Designing a minibinder against a DUF86 domain-containing protein

The target was a DUF86 domain-containing protein from Candidatus Parvarchaeota, possibly a single domain of it, and the binder was an 86-residue helical miniprotein. Every structure and every effect on binding described here was computed, and none was measured.

Target sequence: MNNETIKDRILEKSLDLERFSKELAQVLPKTQEEYKKSNILVKSTVERRLQLISDTEIDILAILYKELNLKVVGEDLSLIAAFSEIFKDNVNEKIRKLRDIRNKLIHEYKSEKFDEEVFKIANENLNENDIISGIKHLIA

Starting design: MYSPEDKLKILLGLAKDLAANADKMTKEEYEDMFDQIVDEFAQIDKNEHPDLYARVYGYLARAEDALFDHFGYEGPRRLRELFRRQ

The starting design lay with its first helix against the target. Binder Ile10 and Leu14 sat on a hydrophobic patch formed by target Tyr65, Leu68, Ala82, Phe83 and Ile86, while binder Lys16 and Arg55 made salt bridges to target Glu85. The binder's N-terminal loop lay near target Leu64 and Leu138, and its second helix met the target loop at Leu70 and Lys71. Each variant was made from the best design so far, called the parent, and compared with it. All edits are in the binder.

1. K7R+K9L was predicted to weaken binding. In helix 1, Arg7 grazed target Leu68 as the lysine had, and Leu9 still lay against target Glu85 and Ile86. The contacts therefore offered no explanation, although removing a positive charge beside Glu85 may have contributed. The parent was kept.

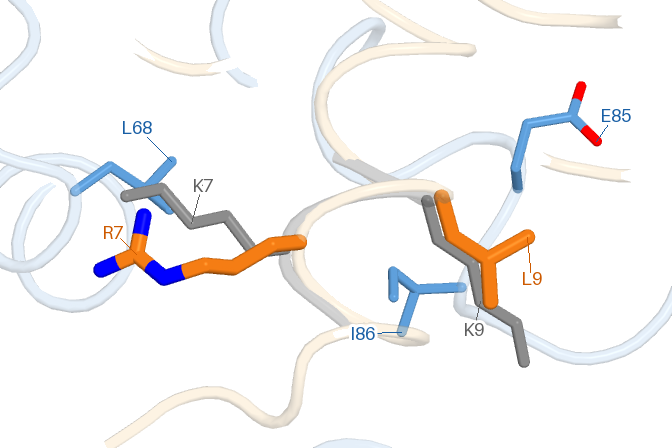
K7R+K9L near target Leu68, Glu85 and Ile86, with old side chains in gray, new ones in orange and target residues in blue. Dashes in these pictures mark polar contacts in a single prediction; the text counts only contacts that most of the models share.

2. The complex bearing R78A was predicted to be about as tight as the parent's. Neither arginine nor alanine at this helix 4 position touched the target consistently, which fits the result. Binder Met1 picked up target Ile6, but the edit was not retained.

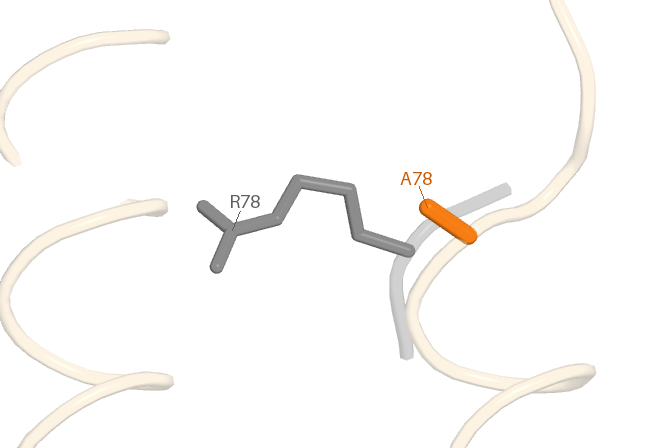
R78A, with no target residue close enough to be drawn.

3. K16I left the binder's modelled hold looser. Lys16, in helix 1, had formed a salt bridge with target Glu85, whereas the shorter, uncharged isoleucine hardly reached it. Losing that charge pair was the likely cost, and lysine stayed.

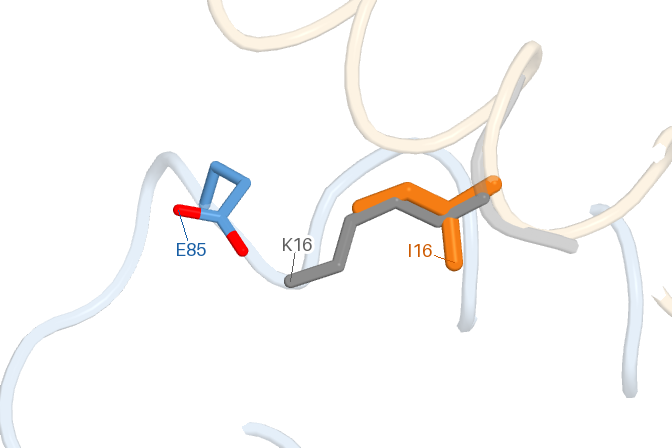
K16I beside target Glu85.

4. Under I10L+G13Q, predicted affinity fell sharply, and no reliable bound arrangement emerged. Binder Ile10 had sat among target Leu68, Ala82, Phe83 and Ile86, and Gly13 had skimmed target Ala81, Ala82, Ser84 and Glu85. Glycine lets helices approach closely, so a glutamine might not have fitted, but this variant alone could not assign blame. Both edits were dropped.

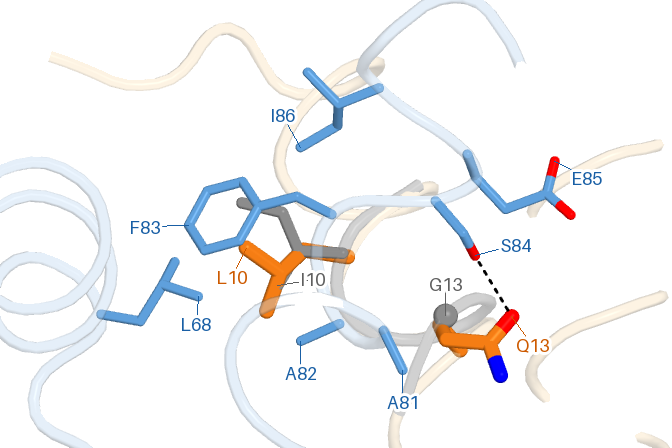
I10L+G13Q facing target Leu68, Ala81, Ala82, Phe83, Glu85 and Ile86.

5. Grafting E40L onto the parent improved its predicted grip. Glu40, in helix 2, had rested against target Leu70; the leucine instead brushed target Leu68, and binder Asp32 gained contact with target Val73. Since the new side chain touched so little, the benefit may have come from removing a charge beside hydrophobic residues. This variant became the parent.

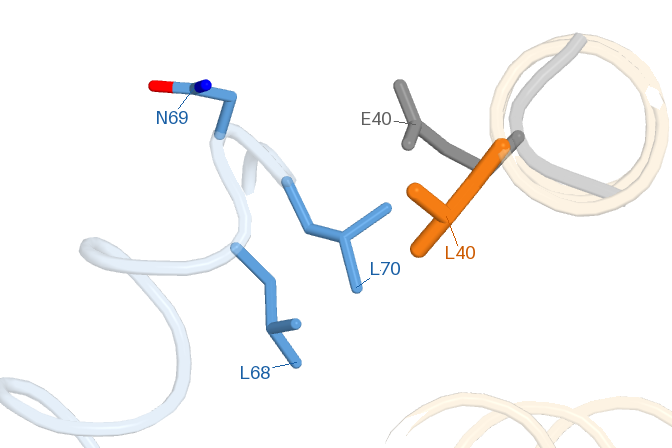
E40L near target Leu68, Asn69 and Leu70.

6. For D17Y+D32E, the prediction was stronger binding. In this parent, Asp17 of helix 1 had rested only on target Ala81, whereas the tyrosine spread across target Leu77, Ser78 and Ala81. Glu32, in helix 2, kept the contact with target Val73. Binder Met33 also reached target Ser78, and Leu40 settled onto target Leu68. Wider coverage by the ring is a plausible cause, though the edits were not separated. Both were carried forward.

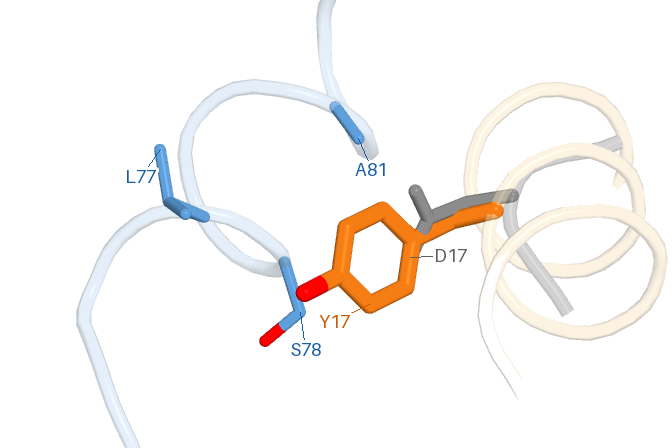
D17Y against target Leu77, Ser78 and Ala81.

7. With L12Q+E32P, the complex was expected to be looser than the parent's. Gln12, in helix 1, lay on target Glu85 as the leucine had, while position 32 shifted from target Val73 to Val72. Proline lacks the backbone NH that a helix uses for hydrogen bonding and may have distorted helix 2, but the glutamine could also have contributed. Neither was kept.

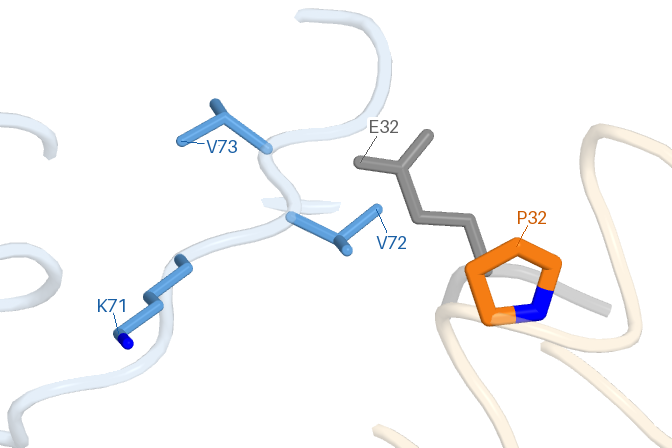
E32P beside target Lys71, Val72 and Val73.

8. M1F+E32S left the predicted hold about as it was. At the N-terminus, methionine had touched only target Ile6, while phenylalanine reached target Asn3, Ile6, Lys7, Glu67 and Ile139. Ser32, however, only grazed target Val73. Either a gain offset a loss or neither change mattered much, and the parent stood.

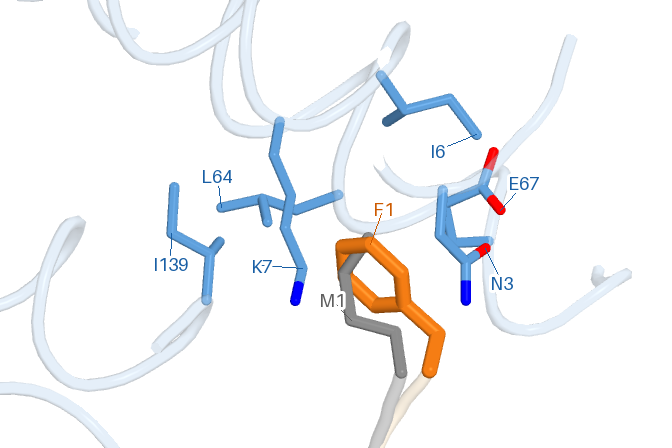
M1F among target Asn3, Ile6, Lys7, Glu67 and Ile139.

9. Under Y2M+A19I, computed affinity went up. Tyr2, in the N-terminal loop, had hydrogen-bonded to the backbone of target Leu64 and lain against Leu64, Glu67, Leu68 and Leu138. Methionine kept only the three leucines, which a flexible, nonpolar chain may suit better. Position 19 in helix 1 had no lasting target contact before or after, so any effect there was presumably indirect. The credit could not be divided, and the pair entered the parent.

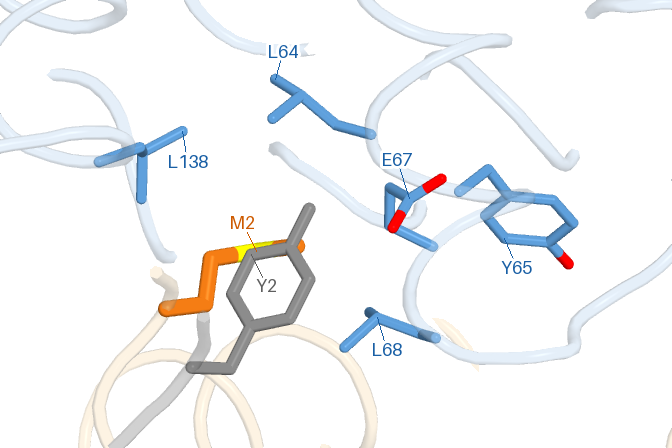
Y2M near target Leu64, Glu67, Leu68 and Leu138.

10. Adding L12Y left the modelled grip essentially unchanged. Tyrosine rested on target Glu85 just as leucine had, and binder Lys16 also came to lie against that glutamate. The larger ring found no new partner, and Leu12 was retained.

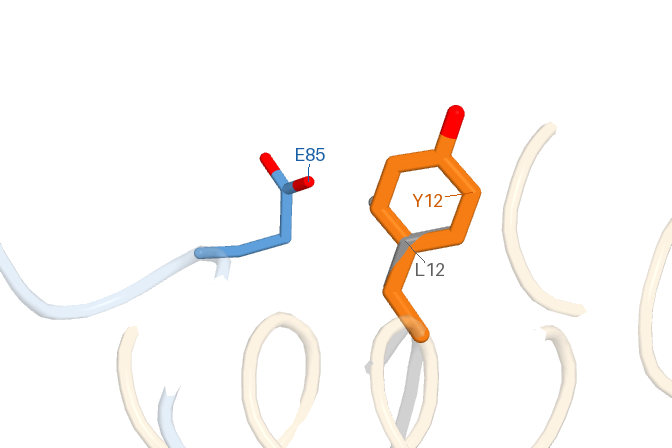
L12Y beside target Glu85.

11. The prediction for M2L+Q36E was that binding deteriorated. Leu2 kept target Leu64 and Leu68 but met Leu138 through a hydrogen bond between backbones instead of packing. Glu36, in helix 2, kept the glutamine's hydrogen bond to the backbone of target Lys71 but lost Leu70. Although binder Tyr17 gained a hydrogen bond to target Glu75, binder Glu29 and Glu32 left target Val73, and Met33 left target Ser78. A less well seated helix 2 may have been responsible, and the parent remained.

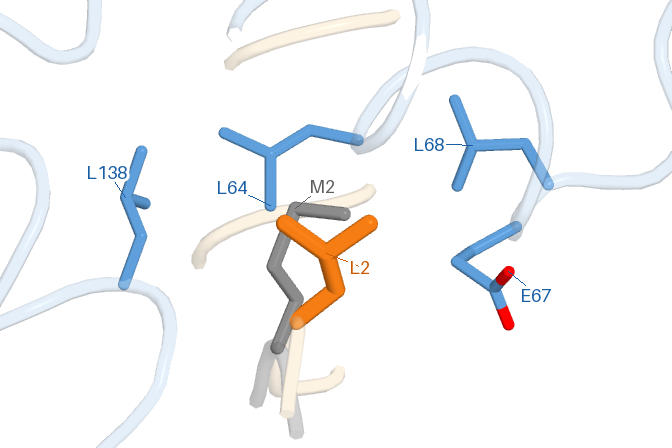
M2L near target Leu64, Leu68 and Leu138.

12. The complex carrying Y17H+Q36W was predicted to be much looser than the parent's. His17 hydrogen-bonded to target Ser78 and kept Ala81, but gave up Leu77. Trp36 still touched target Lys71 but lost both the backbone hydrogen bond and Leu70. Binder Glu32 and Met33 again lost their contacts, suggesting that the bulky ring may have displaced helix 2. The pair was discarded.

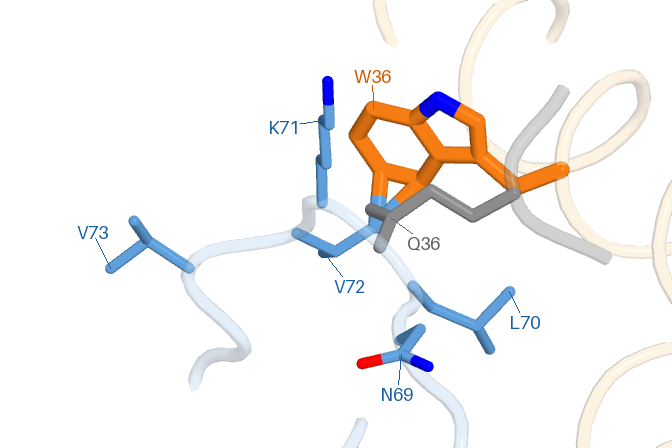
Q36W beside target Leu70, Lys71 and Val73.

13. K7F+E32L left the binder with a weaker computed hold. Phe7 and Leu32 kept their predecessors' partners, target Leu68 and Val73 respectively. Elsewhere, binder Met2 lost target Leu138, Met33 lost target Ser78, and Leu40 lost target Leu68. The added hydrophobic surface thus gained no new partners and may have unsettled the fit. The parent was kept.

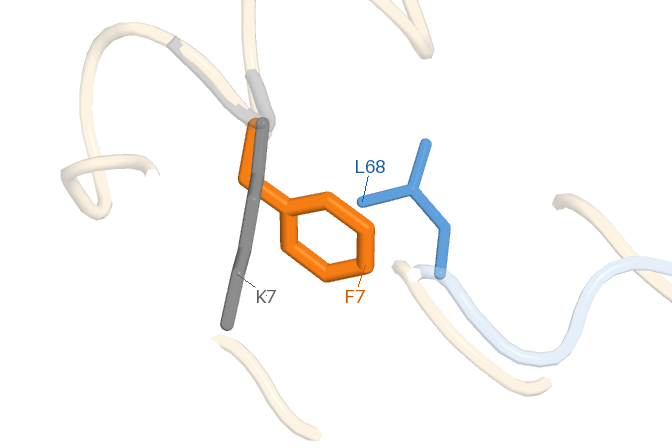
K7F beside target Leu68.

14. Under K9Y+Y17H, predicted affinity held steady. Tyr9 lay on target Glu85 and Ile86 like the lysine, and binder Lys16 also packed against Glu85. His17 covered target Ser78 and Ala81 but not Leu77. Unless Tyr9 compensated, histidine was tolerated, which points to Trp36 as the main problem in variant 12. Position 9 evidently did not strictly need a positive charge either. Neither edit was adopted.

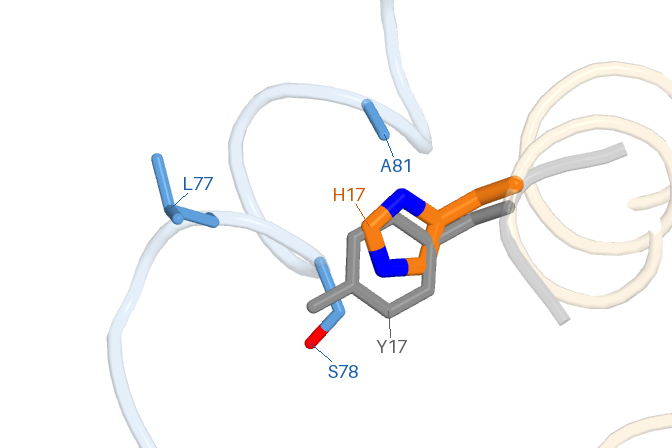
Y17H near target Leu77, Ser78 and Ala81.

15. Introducing I10L left the predicted grip about the same. Leucine met the same target residues as isoleucine, Leu68, Ala82, Phe83 and Ile86, although binder Met2 slipped off target Leu64 and Leu138. This tolerance implicates Gln13 in variant 4, with the caution that the parent had since changed. Ile10 stayed.

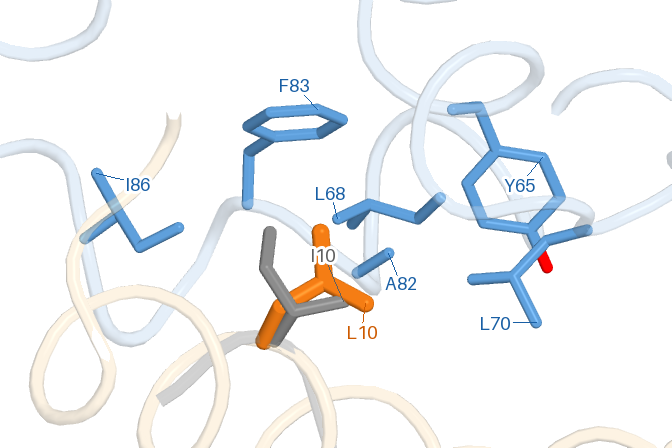
I10L among target Leu68, Ala82, Phe83 and Ile86.

16. For M2I+K9R, binding was predicted to hold steady. Ile2 kept target Leu64 and Leu68 but not Leu138, and Arg9 reproduced the lysine's contacts with target Glu85 and Ile86. Packing between position 2 and Leu138 therefore seemed dispensable, so its loss alone was unlikely to explain variants 11 and 13. The parent was unchanged.

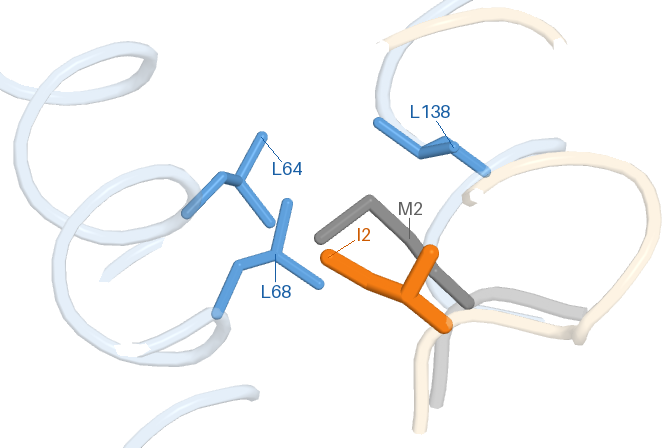
M2I near target Leu64, Leu68 and Leu138.

17. With M2N+L14Y, the modelled complex was far looser than the parent's. Polar Asn2 made no lasting contact. Binder Met1 moved from target Ile6 and Ile139 onto Leu64, Leu68 and Phe83, and binder Asp6 lost target Leu138. In helix 1, Tyr14 kept the leucine's contacts with target Tyr65 and Ala82, adding Ser78 and a hydrogen bond to Tyr65. Loss of the hydrophobic side chain at position 2, crowding at position 14, or both could account for the drop. Neither edit was kept.

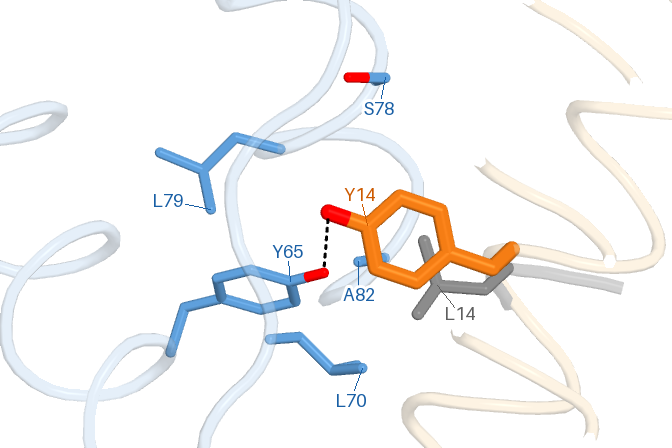
L14Y among target Tyr65, Ser78 and Ala82.

18. M2Q+L14P left the predicted hold much weaker, and the binder could not be placed with confidence. Met2 had covered target Leu64, Leu68 and Leu138, and Leu14 had lain on target Tyr65 and Ala82. Glutamine is a poor match for leucines, and proline probably disrupted the main binding helix, but their effects could not be separated. Both were dropped.

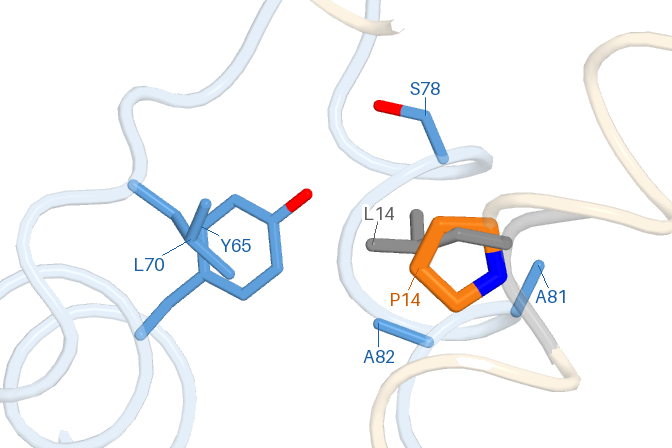
L14P near target Tyr65, Ser78 and Ala82.

19. Under D6E, expected affinity stayed about level. Glutamate, early in helix 1, rested on target Ile86 and Leu138 as aspartate had. The extra methylene changed neither charge nor partners, and Asp6 was retained.

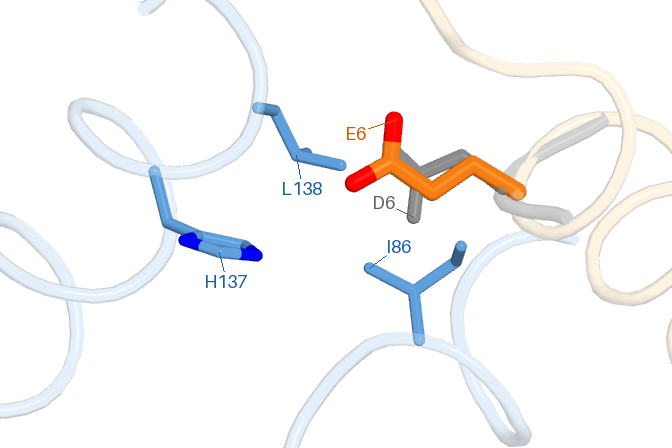
D6E near target Ile86, His137 and Leu138.

The best design overall was variant 9, which carried Y2M+D17Y+A19I+D32E+E40L relative to the start. It was predicted to bind far better than the starting design, with a confidently modelled interface.

Final design: MMSPEDKLKILLGLAKYLIANADKMTKEEYEEMFDQIVDLFAQIDKNEHPDLYARVYGYLARAEDALFDHFGYEGPRRLRELFRRQ

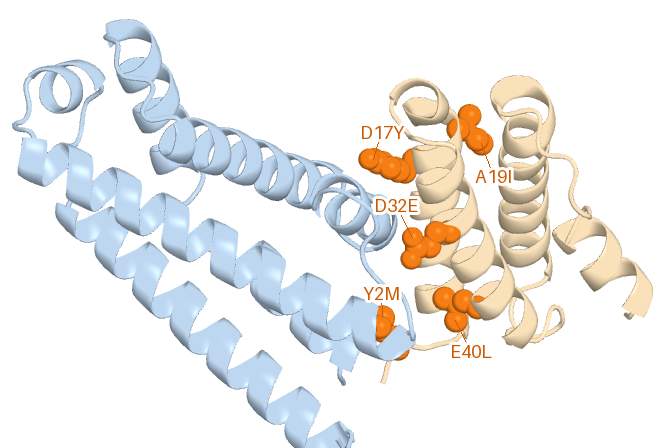
The final complex, with the target in pale blue, the binder in pale orange and side chains that differ from the start as orange spheres.

For this target, the predictions favor an intact first helix laid along the hydrophobic patch. They support isoleucine or leucine at binder position 10, against target Leu68, Ala82, Phe83 and Ile86, with Leu14 on target Tyr65 and Ala82 and, probably, glycine kept at position 13. Binder Lys16 supplies the charge partner for target Glu85, and a ring at position 17, tyrosine or perhaps histidine, covers target Ser78 and Ala81.

On the flanks, the predictions favor a nonpolar chain such as methionine or isoleucine at binder position 2, against target Leu64 and Leu68. In helix 2 they favor Gln36, which bonds to the backbone of target Lys71, and leucine over glutamate at position 40. Binder positions 1, 6, 9, 12 and 78 each accepted a substitution with little predicted change.

The clearest thing to avoid is losing the Lys16 salt bridge. Prolines in the contacting helices, larger side chains at positions 13 and 14, polar amides at position 2, and replacements for Lys7 or Gln36 also accompanied weaker predicted binding, though each was tested only alongside another edit. Extra contacts or hydrogen bonds did not by themselves guarantee a better prediction.